Researcher: The target is a CS domain-containing protein from Ditrysia, possibly a single domain of it: MTSQVTPPSVSWAQRNARIFLTFNVECEKPDINIEPKSITFKGICEPEKKMHEVLIPLYAEVDPKKSMWVNKGRLIEVLLAKEKVDEPYWPSLTSDKKKHHWLKVDFNRWQDEDESGDDLDNMNDMFSDKDMNIQFGGDNEKDDSSSGEEEDLPDIE

The starting minibinder has 92 residues: SPVEMLRKKVIRVAEMILDIVKEQYKKIYKKYGDRAAKYLKQIEKIIDKLKKLLKELKNGNLSEKELEEMFDRAIKLFQELIVIAKEAKRNN

Folding the sequences together gives this model.
């Protein structure tokens, strides 16, 4: 019997510039990877300490370096920055054009394209928590000759 | 190091906030034009303050406490933008 892969419950909404995603799981050490055309989640989640995992192929590109997530304890909030902001709303979150049982619309955050307002209150909620638990996509630094080396002037002795 | 990791996080938050502030400037100008001039000037001041804060973050040897204070400053500037954006919408 192969190990069962259980996806987390995901809800989503969008604005002109950004996608809001929520992983509706309590997971202490989630492994979240944001790439231009996908986001992956992997973690051992409460209450049964069971592995949850999903790969979400995105409808269009996002910028991982401008995308972030925050573990709120009972859930994990994700903000994905759309790569192209002057284009129409995504017709779906995923590029695979499938209905997924783990994916639903976040009606509390959804705004129609004509009514698309600012996402400022949602982002303020993500930033304003007393616990600065923000994590960014493009997270590590395979290009990290460290910000210091490339941004610092070359000071070769 | 923990301090260098904190520094990078604060820089990225401040850069994200700066991008958002610039987006709001463009949206307000596109929607209201010159009628929103006073709000646009207030947002320009926020942009200038964020740019100065980013210079300090990138060029300074800052302690962990100083980095947390600069994070709070960036968040306060973002909250000022929210107030300005709401006032511009209400009054135009």
């Amino acid at each position: 019997m192969t190990s069962q892969v259980t996806p987390p419950s995901v809800s989503w909404a969008q604005r002109n510039a950004r996608i809001f995603l929520t992983f509706n799981v309590e997971c202490e050490k989630p492994d979240i990877n944001i790439e231009p055309k996908s986001i992956t989640f992997k973690g051992i989640c409460e209450p049964e300490k069971k592995m949850h995992e999903v790969l979400i192929p995105l409808y269009a590109e996002v910028d991982p370096k401008k995308s972030m997530w925050v573990n709120k304890g009972r859930l994990i909030e994700v903000l994905l920055a759309k790569e192209k902001v002057d284009e129409p709303y995504w017709p779906s979150l995923t590029s695979d054009k499938k209905k997924h049982h783990w994916l639903k619309v976040d009606f509390n955050r959804w705004q129609d394209e004509d009514e698309s307002g600012d996402d400022l209150d949602n982002m303020n909620d993500m930033f304003s928590d007393k616990d600065m638990n923000i994590q960014f996509g493009g997270d590590n630094e395979k290009d990290d000759s460290s910000s210091g080396e490339e941004e610092d002037l070359p000071d070769i002795e | 190091s923990p301090v260098e990791m904190l520094r990078k996080k604060v820089i990225r938050v401040a850069e994200m906030i700066l991008d958002i502030v610039k987006e709001q400037y463009k949206k307000i100008y596109k929607k209201y034009g010159d009628r929103a001039a006073k709000y646009l000037k207030q947002i320009e001041k926020i942009i200038d303050k964020l740019k100065k804060l980013l210079k300090e973050l990138k060029n300074g040897n800052l302690s962990e406490k100083e980095l947390e204070e600069m994070f709070d400053r960036a968040i306060k500037l973002f909250q000022e933008l929210i107030v300005i954006a709401k006032e511009a919408k209400r009054n135009n």

Where do they meet?

Modeller: Binder helices 1 and 3 cover a hydrophobic patch formed by the target's Leu120, Met123, Phe127, Met132, Ile134 and Phe136. Binder Asp19 and Glu23 form salt bridges with target Lys66 and Arg18, respectively. All structures and binding effects here come from computation, not measurement.

Edits are always to the binder, and residues numbered above 100 are always the target's. Each mutant is compared with the reference, the best design so far.

Researcher: How would Met16→Ile + Glu23→Ser change the interaction with the target?

Modeller: It is predicted to strengthen it, so this mutant becomes the reference. On helix 1, Ile16 keeps methionine's contacts with target Lys66, Met68 and Phe136 but not Phe127, while Ser23 gives up the bridge to target Arg18. The binder shifts: its Val13 reaches Phe127, its Ile20 meets target Arg18, and its Lys86 parts from Asp121. The new fit may explain the gain, but neither edit can be credited alone.

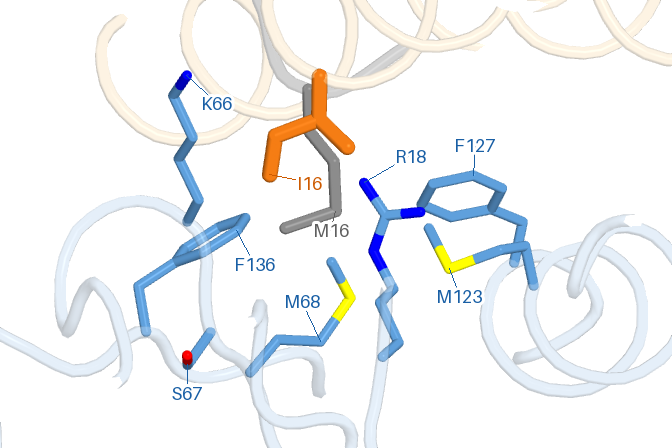
Met16→Ile, with the old side chain gray, the new one orange, and target residues including Lys66, Met68 and Phe136 blue. Here and below, any dashes link polar atoms that lie close in one sampled model; a bond that most other predictions lack is treated as absent in the text.

Researcher: How would you describe the impact of Arg12→Phe on binding?

Modeller: Strongly negative, by prediction. Arginine on helix 1 lies against Phe136 and hydrogen-bonds to the Gly137 backbone. The ring loses that bond and settles against target Lys66, Met68 and Phe136, while binder Val13 and Ile16 both lose Phe136. It seems to displace its own neighbors.

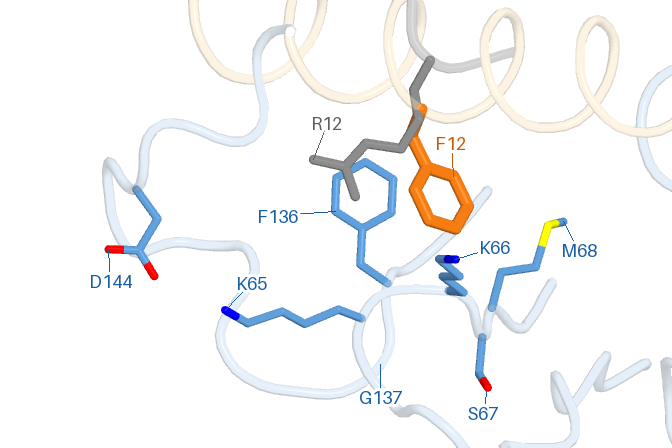
Arg12→Phe with target Lys66, Met68, Phe136 and Gly137.

Researcher: What does Ile20→Gln do to the strength of the complex?

Modeller: It strengthens the modelled complex and is carried forward. Isoleucine on helix 1 simply rests against target Arg18 and Met123. Glutamine hydrogen-bonds to that arginine, keeps Met123 and adds Leu120. An amide probably suits this border between charged and hydrophobic surface.

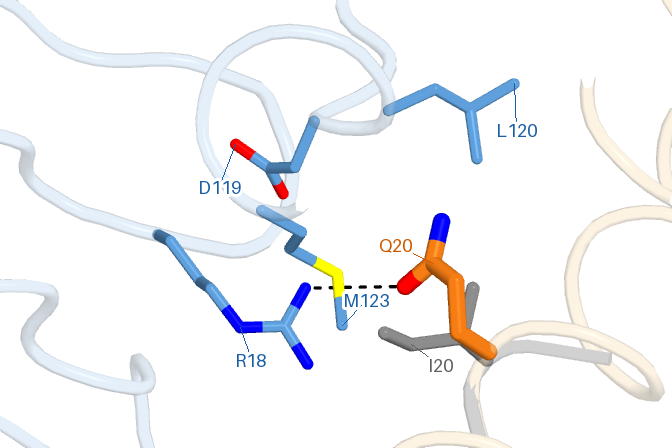
Ile20→Gln with target Arg18, Leu120 and Met123.

Researcher: What is the expected effect of Ile17→Thr + Lys27→Glu + Ile82→Lys?

Modeller: Essentially none is expected, so the reference stays. On helix 1, Thr17 only grazes Phe127, where isoleucine sits snugly, and Glu27 loses lysine's faint contacts. On helix 3, Lys82 meets Leu120 and Asn124 as isoleucine does, presumably through its hydrocarbon stem.

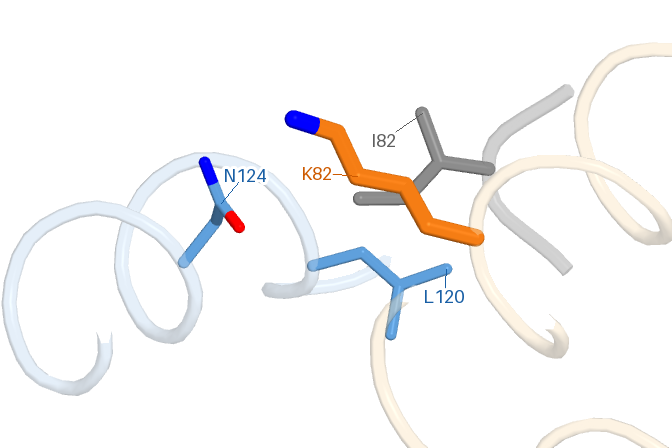
Ile82→Lys with target Leu120 and Asn124.

Researcher: How would Arg12→Lys + Ile82→Met change the interaction?

Modeller: The prediction is that it likely wouldn't, and neither edit is kept. Lys12 retains Phe136 but loses arginine's hydrogen bond to the backbone of target Lys65. It also avoids a close approach to that residue's positive charge, which may compensate. Met82 preserves the Leu120 and Asn124 contacts, and binder Gln79 gains a hydrogen bond to Asn124.

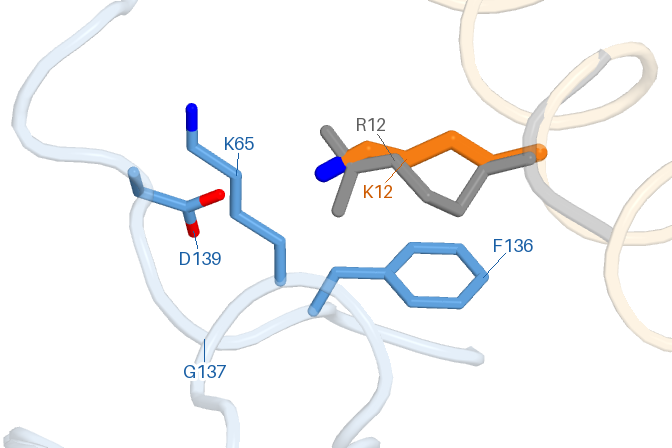
Arg12→Lys with target Lys65 and Phe136.

Researcher: How would you describe the impact of Arg12→Lys + Val13→Ala?

Modeller: Negligible, as computed, leaving the reference unchanged. Here Lys12 keeps both Phe136 and the backbone bond to target Lys65. Next to it, Ala13 still reaches Phe127 and Phe136 despite its smaller size. A few contacts appear elsewhere without a net benefit.

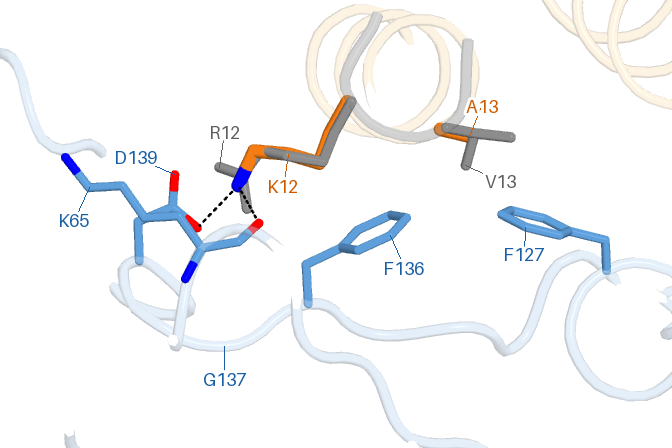
Arg12→Lys + Val13→Ala with target Lys65, Phe127 and Phe136.

Researcher: What does Ile16→Phe + Phe71→Met do to the strength of the complex?

Modeller: It is predicted to weaken it greatly. Phe16 gains Met123 and Phe127 but leaves target Lys66. Binder Asp19 also loses its salt bridge to that lysine, and binder Gln20 loses Leu120. On helix 3, Met71 keeps the Met132 contact. The bulky ring at 16 may be disturbing its surroundings, though this mutant cannot separate the edits.

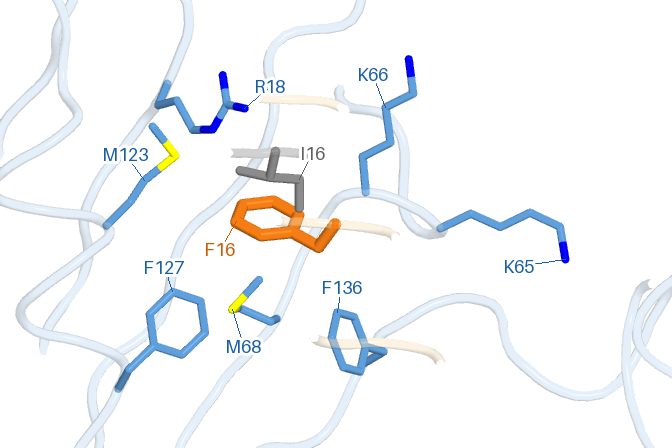
Ile16→Phe with target Lys66, Met68, Met123, Phe127 and Phe136.

Researcher: Briefly, what effect should I expect from Asp19→Lys + Phe78→Trp + Gln79→His?

Modeller: It is expected to diminish binding sharply. No reliable pose emerges, so the new contacts are unknown. In the reference, Asp19 pairs with target Lys66, while on helix 3 Phe78 nestles among Leu120, Met123, Asn124 and Phe127, and Gln79 brushes Asn124. Charge repulsion and an oversized ring are both plausible causes.

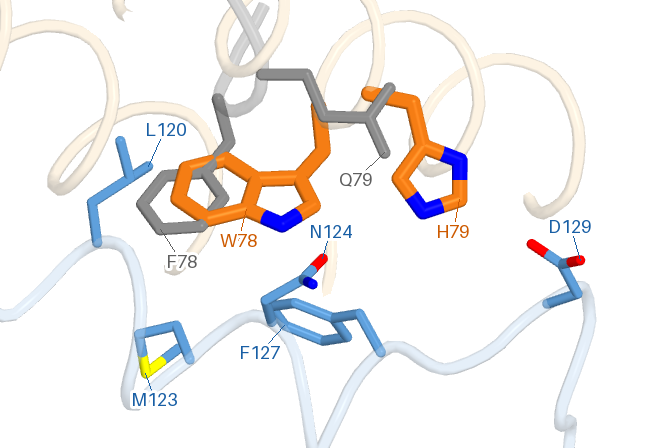
Phe78→Trp + Gln79→His with target Leu120, Met123, Asn124 and Phe127.

Researcher: How would Phe71→Met alone change the interaction?

Modeller: It likely wouldn't change predicted binding, and it isn't kept. Either hydrophobic side chain reaches Met132, although binder Leu6 loses that contact. This points to Ile16→Phe, alone or in combination, as the source of the earlier pair's large loss.

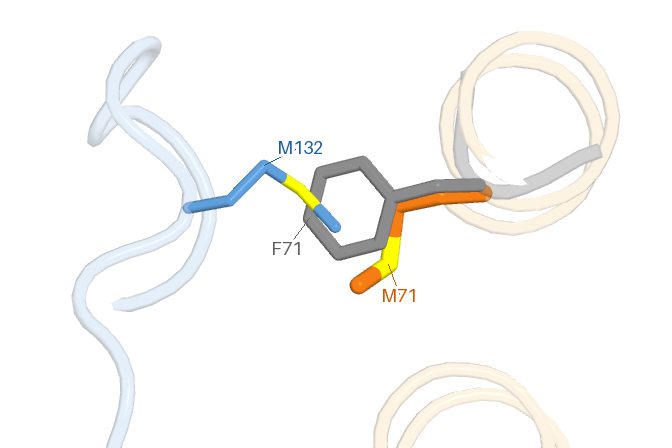
Phe71→Met with target Met132.

Researcher: How would you describe the impact of Glu68→Phe?

Modeller: Most likely negligible in the model, so the reference stands. This helix 3 position touches Met132 with either side chain. Binder Lys9 gains packing there too, but extra hydrophobic surface apparently buys little.

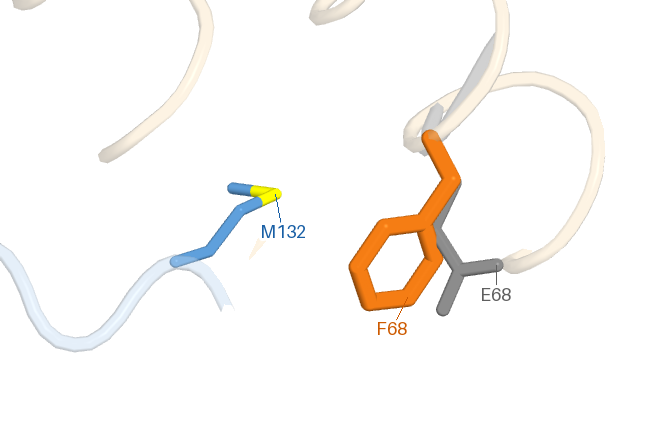
Glu68→Phe with target Met132, the old binder laid onto the new pose.

Researcher: What does Gln24→Glu + Ile82→Met + Ala85→Val do to the complex?

Modeller: It strengthens it, by prediction, and all three edits join the reference. Glu24 on helix 1 and Met82 keep their predecessors' contacts, while Val85 on helix 3 presses against Leu120, which alanine hardly reaches. Binder Lys89 gains a hydrogen bond to Ser116 and a salt bridge with Asp118, and binder Gln79 bonds to Asn124. Fuller coverage of Leu120 may help, but no mutant isolates the valine.

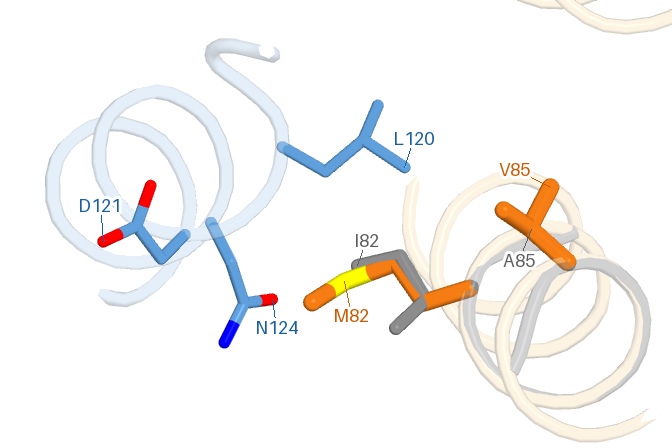
Ile82→Met + Ala85→Val with target Leu120, Asp121 and Asn124, the old binder laid onto the new pose.

Researcher: What is the expected effect of Phe78→Tyr + Met82→Val?

Modeller: It is expected to diminish binding. Tyr78 keeps the ring's four partners and adds a hydrogen bond to the Leu120 backbone. The shorter Val82 loses Asn124 and nearly lets go of Leu120, and binder Gln79 loses its bond to Asn124. Either lost packing or the cost of burying a hydroxyl could be responsible.

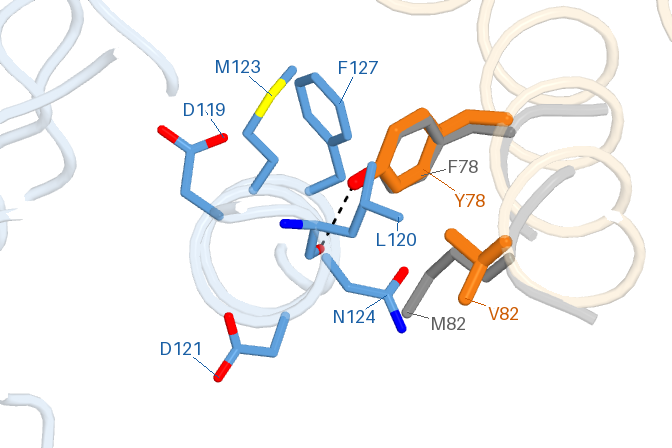
Phe78→Tyr + Met82→Val with target Leu120, Met123, Asn124 and Phe127.

Researcher: How would Tyr29→Phe + Glu44→Asp change the interaction?

Modeller: No real change is predicted, so neither edit is kept. Phe29 on helix 1 meets Pro154, Asp155 and Ile156, where tyrosine has no lasting contact, while Asp44 on helix 2 loses glutamate's contact with Ile156. New polar contacts also form elsewhere, so the contacts alone don't explain the flat result.

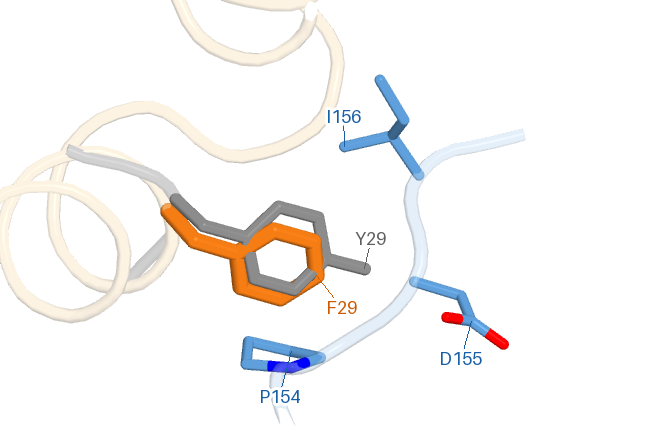
Tyr29→Phe with target Pro154, Asp155 and Ile156.

Researcher: How would you describe the impact of Phe71→Ile + Phe78→Tyr?

Modeller: Very negative, as modelled. Ile71 holds Met132 but loses Ile134, binder Leu6 and Glu68 both leave Met132, and binder Lys89 loses its bond to Ser116. Tyr78 again bonds to the Leu120 backbone. Both mutants containing it fare worse, which makes it suspect, but each carries another edit.

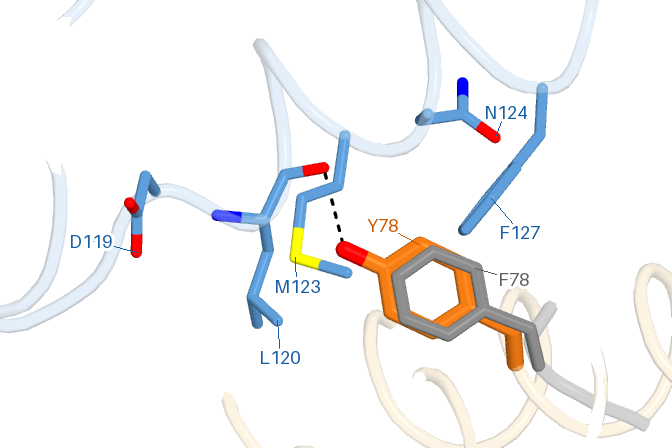
Phe78→Tyr with target Leu120, Met123, Asn124 and Phe127.

Researcher: What does Gln20→Ile do to the strength of the complex?

Modeller: It weakens the computed complex, so glutamine stays. Isoleucine still touches target Arg18 and Met123 but gives up the hydrogen bond and the Leu120 contact. This mirrors the earlier gain and supports the case for an amide here.

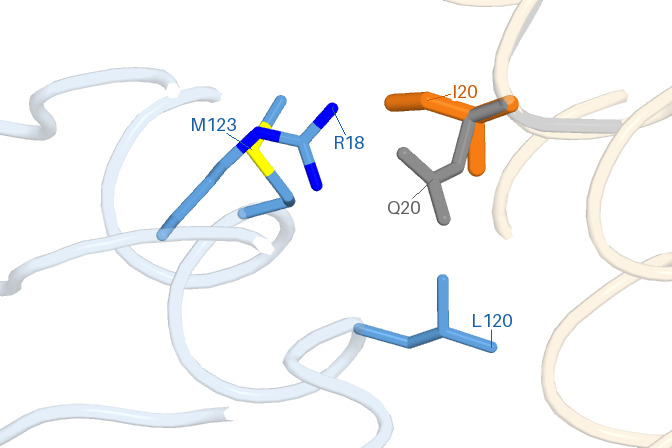
Gln20→Ile with target Arg18, Leu120 and Met123, the old binder laid onto the new pose.

Researcher: Which design is best overall?

Modeller: The one carrying Met16→Ile + Ile20→Gln + Glu23→Ser + Gln24→Glu + Ile82→Met + Ala85→Val. It is predicted to bind far better than the start, with a confidently modelled interface. Its sequence is: SPVEMLRKKVIRVAEIILDQVKSEYKKIYKKYGDRAAKYLKQIEKIIDKLKKLLKELKNGNLSEKELEEMFDRAIKLFQELMVIVKEAKRNN

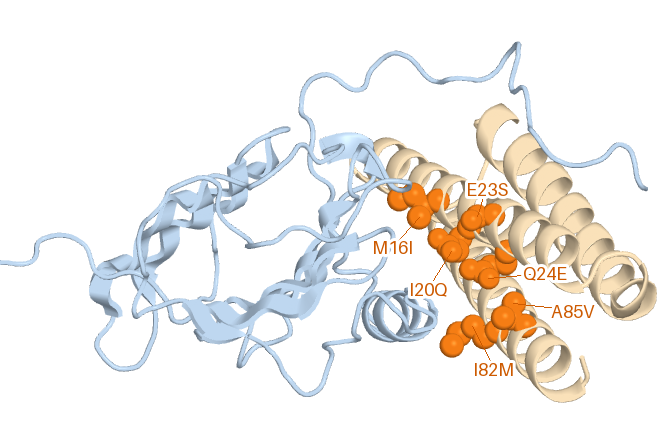
The final complex, with the target pale blue, the binder pale orange, and side chains that differ from the start as orange spheres.

Researcher: What does this target want from a binder?

Modeller: The predictions favor a hydrophobic face with polar edges. On binder helix 1, Val13, Ile16 and Ile17 cover Phe127 and Phe136. On helix 3, Phe71 meets Met132 and Ile134, Ile75 and Phe78 meet Phe127, and Phe78, Met82 and Val85 surround Leu120. At the edges, they favor Gln20 bonding to target Arg18, the best-isolated gain, and retain Asp19 opposite target Lys66, Lys89 near Asp118, and arginine or lysine at binder position 12.

They argue against phenylalanine at 12 and probably at 16, and against isoleucine at 20. Tyrosine or tryptophan at 78, lysine at 19, isoleucine at 71 and valine at 82 also look risky, though each appears only alongside other edits.